Student: The target is the XRE-family helix-turn-helix domain of a DNA-binding transcriptional regulator from Archangiaceae: MDGLDRRTLGRNIRQARHRLGLTQEQIAERINMTPEVYGRMERGNLVPRLERFVLLCRVLGETPDRLISRHAPAEDGAEDGEAPDPADVPVDDLQHRLGTNMREARKRLGLTQVEMAERLHLPVDLYGRMERGETLPRLDSFVAICQVLGEMSDQLLGLSPPPAGKAR

The starting design is a 79-residue minibinder: PLSEEERREERNRFFDRLYRELLRLLNSEEYRERLRQLLSPEEKREFYEYLRQKYGPSGAYFRDEEDEAEEELRRRRQQ

This is the structural model for those sequences.
Amino acid sequence: MDGLDRRTLGRNIRQARHRLGLTQEQIAERINMTPEVYGRMERGNLVPRLERFVLLCRVLGETPDRLISRHAPAEDGAEDGEAPDPADVPVDDLQHRLGTNMREARKRLGLTQVEMAERLHLPVDLYGRMERGETLPRLDSFVAICQVLGEMSDQLLGLSPPPAGKAR
Amino acid sequence: PLSEEERREERNRFFDRLYRELLRLLNSEEYRERLRQLLSPEEKREFYEYLRQKYGPSGAYFRDEEDEAEEELRRRRQQ
């Protein structure tokens, strides 16, 4: 199972930041990350926590799939939308929304928690805690979860699509 | 003083207890703070390597790259 490619992630993040005309320092501040650590992420040398990644998607105006995918990010820039203030991004209930959506998707496929855990190479107790909203998966595990469930990352995260592109 | 083998065995027993604690707690700031209080940066790397070796890919699951990077940066600034 091909998981997260951290170089592709970093490249897509950098491209999205450039489209906004922002410096690394400006993005890092908005997602509460030091600029040096943020720079490691853009260079493919750090995988962020899932909750940080979700905040980053909101700040950049990108869907999670667009940043994860080896295909170039979409150039959808014309939709009306207000970039959210990072303080207003609704990440507080992320683990519960994700857990509920994972459980529902797994049940639609007719898989048990044991079968999911085996496909993901995770302890079943840990997987069960994810479905109950007691912990978040790592970002790389989250990508694998989406692949096994055949679900889009936006769908599982319960996110509204981010606002399109840049202000004009 | 304990031999190297005896020290490693004692460390591994401690790591196993800590692993069981981590499985019962969420990936949270409390978990990260506990690890920082209980383990030096070098001991954390040993812990994660032990978990990877013993439990395979799922052992790496609890490693927090952001926390490691921030701790490394803080140490550099103190020098």
């Amino acid at each position: 199972m091909d998981g997260l490619d951290r170089r592709t992630l970093g490249r897509n993040i950098r491209q999205a930041r450039h489209r906004l005309g922002l410096t690394q320092e400006q993005i890092a501040e908005r997602i509460n990350m030091t600029p040096e650590v943020y720079g490691r992420m853009e260079r493919g040398n750090l995988v962020p926590r899932l909750e940080r990644f979700v905040l980053l998607c909101r700040v950049l105006g990108e869907t999670p799939d667009r940043l994860i995918s080896r295909h170039a990010p979409a150039e959808d820039g014309a939709e009306d939308g207000e970039a959210p203030d990072p303080a207003d991004v609704p990440v507080d209930d992320l683990q519960h929304r994700l857990g509920t959506n994972m459980r529902e998707a797994r049940k639609r496929l007719g898989l048990t928690q044991v079968e999911m855990a085996e496909r993901l190479h995770l302890p079943v107790d840990l997987y069960g805690r994810m479905e109950r909203g007691e912990t978040l998966p790592r970002l790389d595990s989250f990508v694998a979860i989406c692949q096994v469930l055949g679900e889009m990352s936006d769908q599982l995260l319960g996110l509204s699509p981010p606002p399109a592109g840049k202000a004009r | 003083p304990l031999s190297e083998e005896e020290r490693r065995e004692e460390r591994n027993r401690f790591f196993d207890r800590l692993y069981r604690e981590l499985l019962r707690l969420l990936n949270s700031e409390e978990y990260r703070e506990r690890l920082r209080q209980l383990l030096s940066p070098e001991e954390k790397r040993e812990f994660y390597e032990y978990l990877r070796q013993k439990y395979g890919p799922s052992g790496a699951y609890f490693r927090d790259e952001e926390d490691e990077a921030e701790e490394e940066l803080r140490r550099r600034r103190q020098q």

How does it sit?

Tutor: The structures are models, so every effect on binding is a prediction, not a measurement. The binder's fourth helix sets Glu65, Glu66 and Glu72 against the target's Arg6, Arg49, Arg52 and Arg40. In the preceding loop, Tyr61 rests on the target's Leu126, Met130 and Pro137.

Student: Take R63Q/E66D/L73F. Arg63's backbone bonds to target Arg138, Glu66 pairs with target Arg49 and Arg52, and Leu73 touches target Thr34. Where does this variant stand?

Tutor: Far behind the starting baseline in predicted binding, with no reliable placement on the target. Aspartate keeps the charge but may be too short for those arginines, though any of the mutations could be responsible.

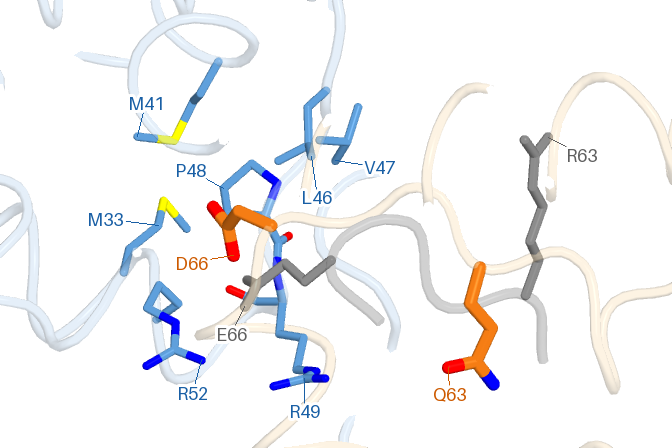
E66D and R63Q on the earlier pose near target Pro48, Arg49 and Arg52, with old side chains gray, new ones orange and target residues blue. Each close-up shows one of several predicted models, with close polar atoms joined by dashes; only those that persist from model to model count as bonds in the text.

Student: What does A60E/E70T do to complex formation? Ala60's backbone bonds to target Arg138, while Glu70 bonds to target Thr34 and touches Val37.

Tutor: It is predicted to be strongly disfavoured, and the docking becomes uncertain. Threonine is short and less suited to helices, while glutamate might crowd the loop.

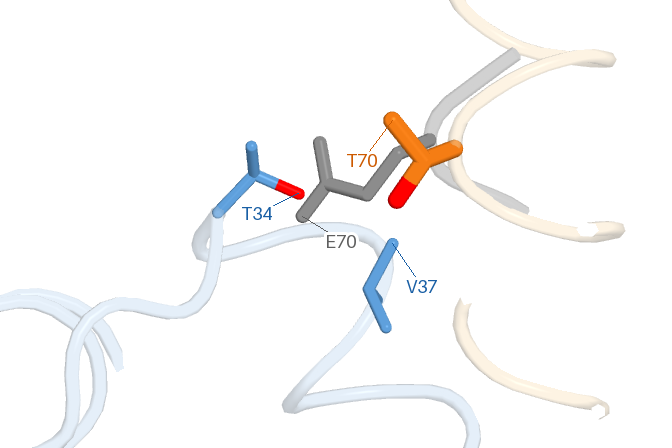
E70T beside target Thr34 and Val37.

Student: Would F62R compromise the hold? Loop residue Phe62 has no lasting target contact.

Tutor: Probably, and severely: no dependable pose emerges. Contacts don't explain this, but the ring may support the binder's own fold.

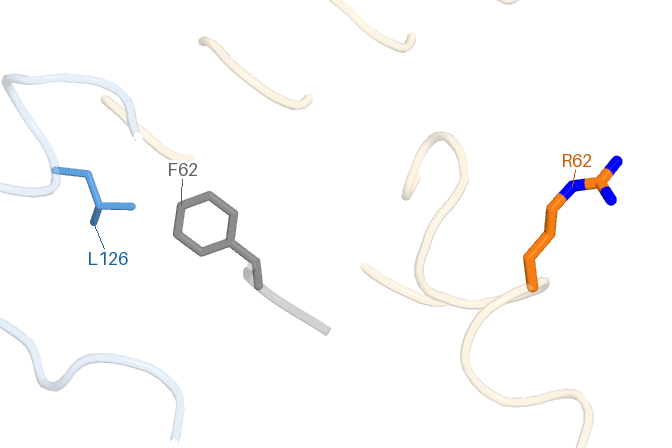
F62R on the earlier pose near target Leu126.

Student: Does E65G/E66A weaken or strengthen association? Besides Glu66's salt bridges, Glu65 pairs with target Arg6 and lies against Leu46 and Val47.

Tutor: It is expected to weaken it greatly, leaving no convincing pose. Both mutations remove negative charge facing arginines, and glycine may also loosen the helix.

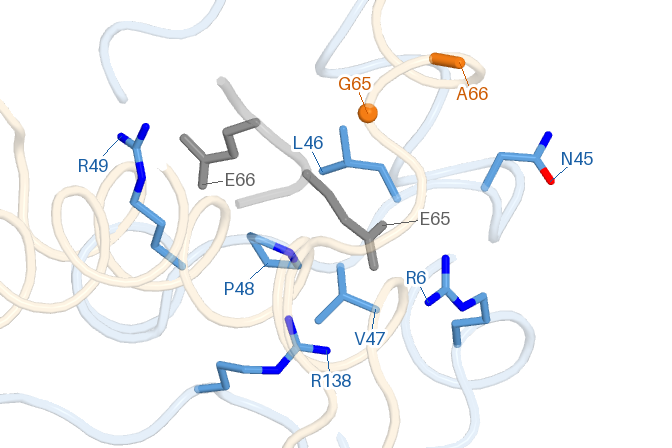
E65G and E66A on the earlier pose near target Arg6, Val47 and Arg49.

Student: Where does D64E/E70R stand? Asp64 forms a salt bridge with target Arg49, and Glu70 meets target Thr34 and Val37.

Tutor: Far behind in the predictions, without a trustworthy pose. The longer acid may fit poorly, or the new arginine may be repelled by this basic surface.

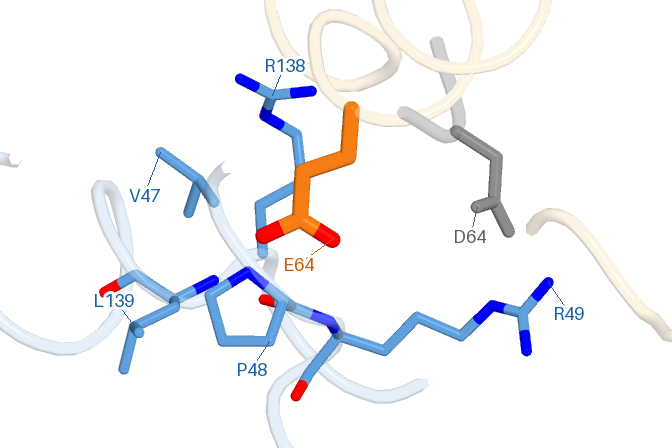
D64E on the earlier pose near target Arg49 and Arg138.

Student: How does Y31E/Y61Q affect complex formation? Tyr31, in the second helix, has no regular target contact. Tyr61 adds to its packing with hydrogen bonds to the backbone of target Leu136 and Arg138.

Tutor: It is predicted to be favoured, making this the baseline. Gln61 keeps those bonds and most of the packing, and adds a bond to target Ser141, so a slimmer polar side chain may suit this site. Binder Glu65 gains a salt bridge to target Arg138, while Asn27 loses its bond to target Leu136. Glu31 has no steady partner, but could still contribute.

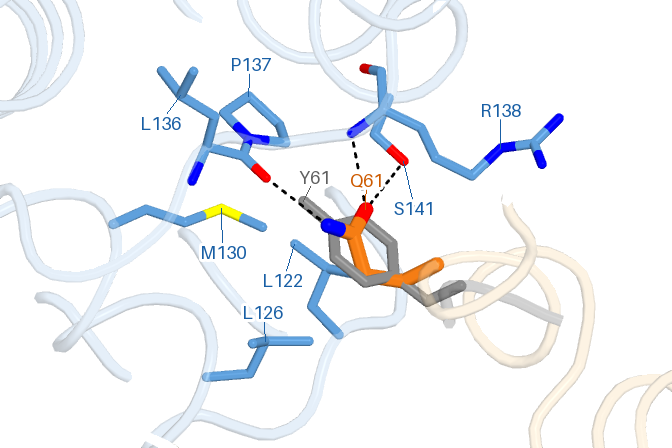
Y61Q among target Leu126, Leu136, Pro137, Arg138 and Ser141.

Student: Would L26K/E65K/R76Q compromise the hold? Leu26 grazes target Arg129, Glu65 pairs with target Arg6 and Arg138, and Arg76 with target Glu36.

Tutor: Likely so, and badly, with no settled pose. Both lysines bring positive charge toward arginines, and glutamine cannot form a salt bridge; each could cost something.

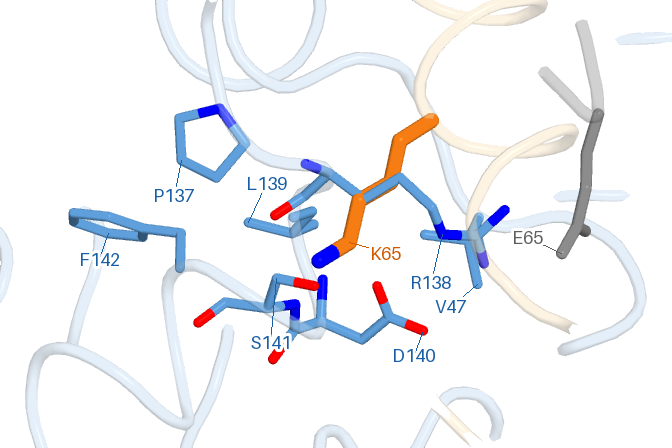
E65K on the earlier pose near target Val47 and Arg138.

Student: Does S28L weaken or strengthen association? Ser28, in the second helix, has no consistent target contact.

Tutor: The prediction is weaker association. Leu28 only brushes target Thr135 and Leu136, perhaps burying too little to repay the lost hydroxyl. Elsewhere, binder Glu31 gains a salt bridge to target Arg129, and Ser58 loses its bond to target His121.

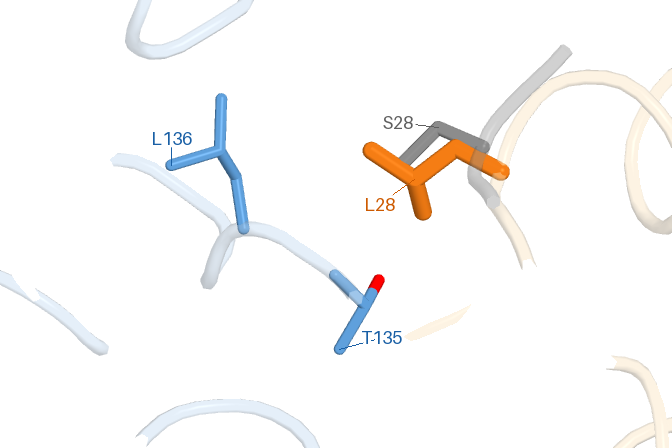
S28L beside target Thr135 and Leu136.

Student: Where does R63Y/E65Y/E66F stand? It replaces the arginine whose backbone bonds to target Arg138 and both glutamates facing the target's arginine cluster.

Tutor: Far behind the baseline, as modelled, with its placement unresolved. Aromatic rings can stack on arginines, but here they probably cannot replace the charge pairing.

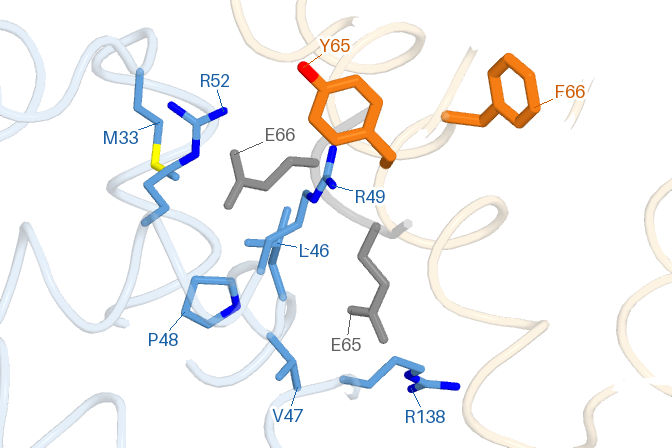
E65Y and E66F near target Val47, Arg49, Arg52 and Arg138.

Student: And complex formation with L26A/E65Y/E66F? The same glutamates change, along with the leucine skimming target Arg129.

Tutor: It is predicted to be heavily disfavoured, again with no credible pose. Binder Arg63 is intact this time, which points toward the shared aromatic pair without clearing Ala26.

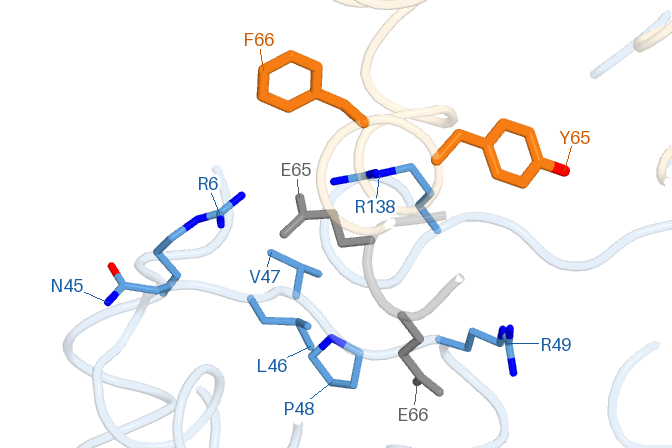
E65Y and E66F on the earlier pose near target Arg6, Val47 and Arg49.

Student: Would R63H/D64S compromise the hold? These loop residues supply the backbone bond to target Arg138 and a salt bridge to target Arg49.

Tutor: Very likely, by a wide margin. His63 keeps the backbone bond, but Ser64 hardly reaches Arg49, which binder Asp67 picks up. Glu70 gains contacts with target Thr34, yet Glu65 stops packing on target Leu46 and Val47, and Gln61 loses target Ser141. Asp64 may help position this whole stretch.

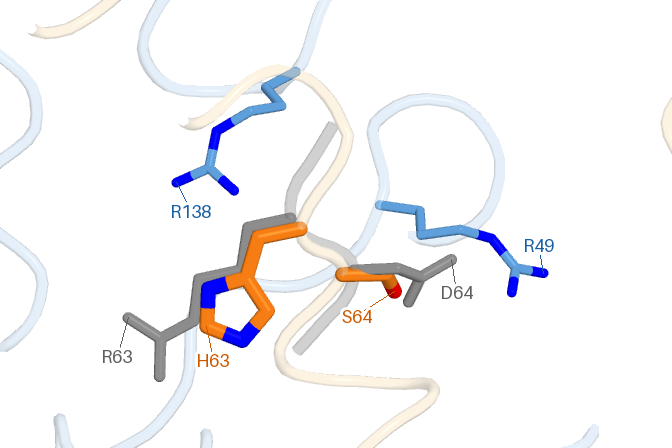
R63H and D64S beside target Arg138 and Arg49.

Student: Does L26E alone weaken or strengthen association? That loop leucine only just meets target Arg129.

Tutor: It is computed to weaken it greatly, and no clear pose remains. The contacts offer no explanation, but an acid near an arginine evidently guarantees nothing.

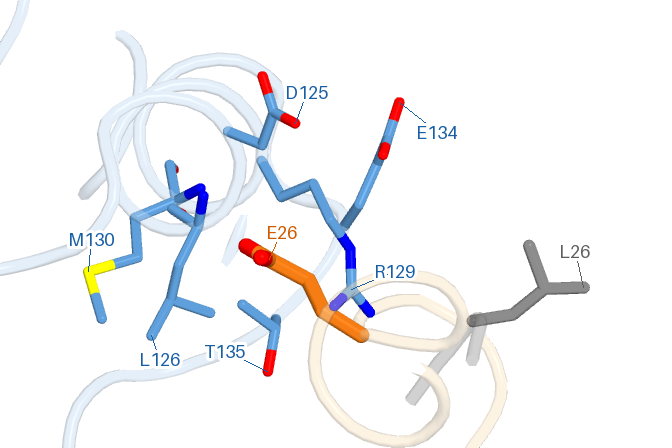
L26E on the earlier pose near target Asp125, Arg129 and Glu134.

Student: Where does E10R/R20E/L26P stand? Glu10 and Arg20, in the first helix, have no steady target contacts, and Leu26 has that light touch on target Arg129.

Tutor: Ahead in predicted binding, so it becomes the baseline. Arg10 and Glu20 find no lasting partners, Pro26 brushes target Arg129 and Glu134, and Ser58 loses its bond to target His121. Those contacts don't account for the gain. Proline may stiffen the loop, or the charge swaps may help.

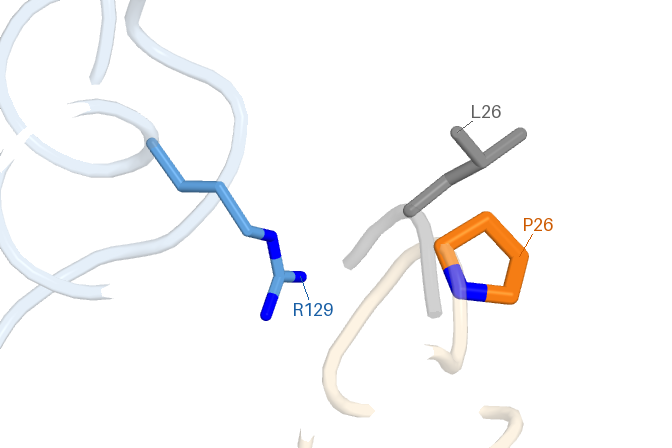
L26P beside target Arg129.

Student: What about complex formation with L23M? Leu23, in the first helix, bonds to target Arg129 through its backbone.

Tutor: It is predicted to be favoured, and this is now the baseline. Met23 keeps that bond and packs against target Asp125, Leu126 and Arg129, probably because its flexible, unbranched chain reaches farther. Nearby, binder Asn27 gains a backbone bond with target Glu134, and Ser28 bonds to target Thr135 and Leu136, though Ser58 slips off target Pro123.

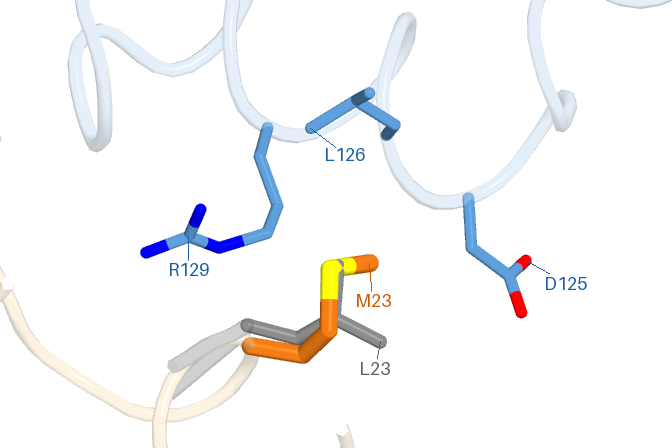
L23M against target Asp125, Leu126 and Arg129, with the old binder laid onto the new pose.

Student: Would R36E/E65W/R77L compromise the hold? Binder Arg36 sits near the like-charged target Arg49, Glu65 pairs with target Arg6 and Arg138, and Arg77 with target Glu36.

Tutor: Probably, and drastically, with no reliable docking. Any relief of repulsion is presumably outweighed by the lost salt bridges or tryptophan's bulk.

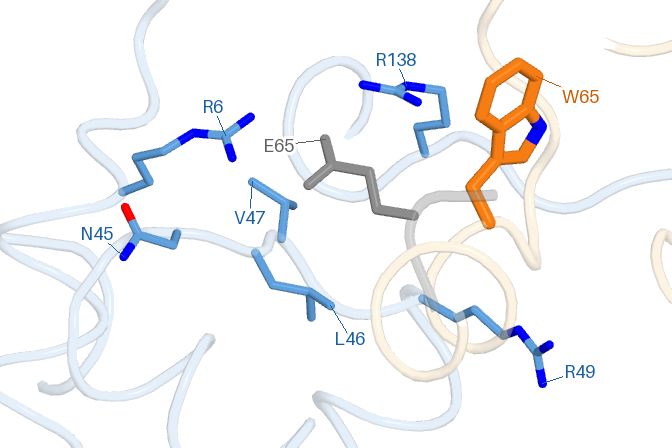
E65W on the earlier pose near target Arg6, Val47 and Arg138.

Student: Which design is best overall?

Tutor: The one carrying E10R/R20E/L23M/L26P/Y31E/Y61Q: PLSEEERRERRNRFFDRLYEELMRLPNSEEERERLRQLLSPEEKREFYEYLRQKYGPSGAQFRDEEDEAEEELRRRRQQ

Its modelled interface is confident, and its predicted binding is far better than the start's.

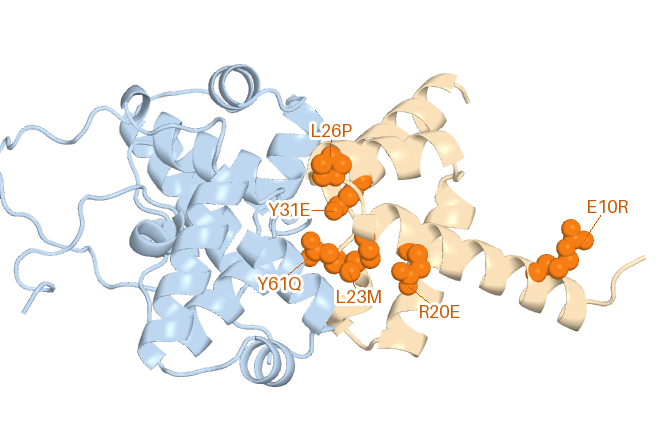
The final complex, with the target pale blue, the binder pale orange and side chains that differ from the start as orange spheres.

Student: So what does this target want?

Tutor: The predictions favour acids at binder positions 64 to 66, facing the target's Arg6, Arg49, Arg52 and Arg138. Farther along, the best design keeps Glu70 by target Thr34, Glu72 by target Arg40, and arginines at 76 and 77 by target Glu36.

Around the target's Leu126 and Arg129 and the following loop, they favour flexible methionine at 23 and small, polar serine at 28. Glutamine at 61, proline at 26 and glutamate at 31, which ends up paired with Arg129, also fit, though each arrived with other mutations.

They argue against F62R, L26E and S28L, each unfavourable alone, and against replacing Glu65 or Glu66, although those were only changed in combinations. Even a position with little target contact may not be free to change.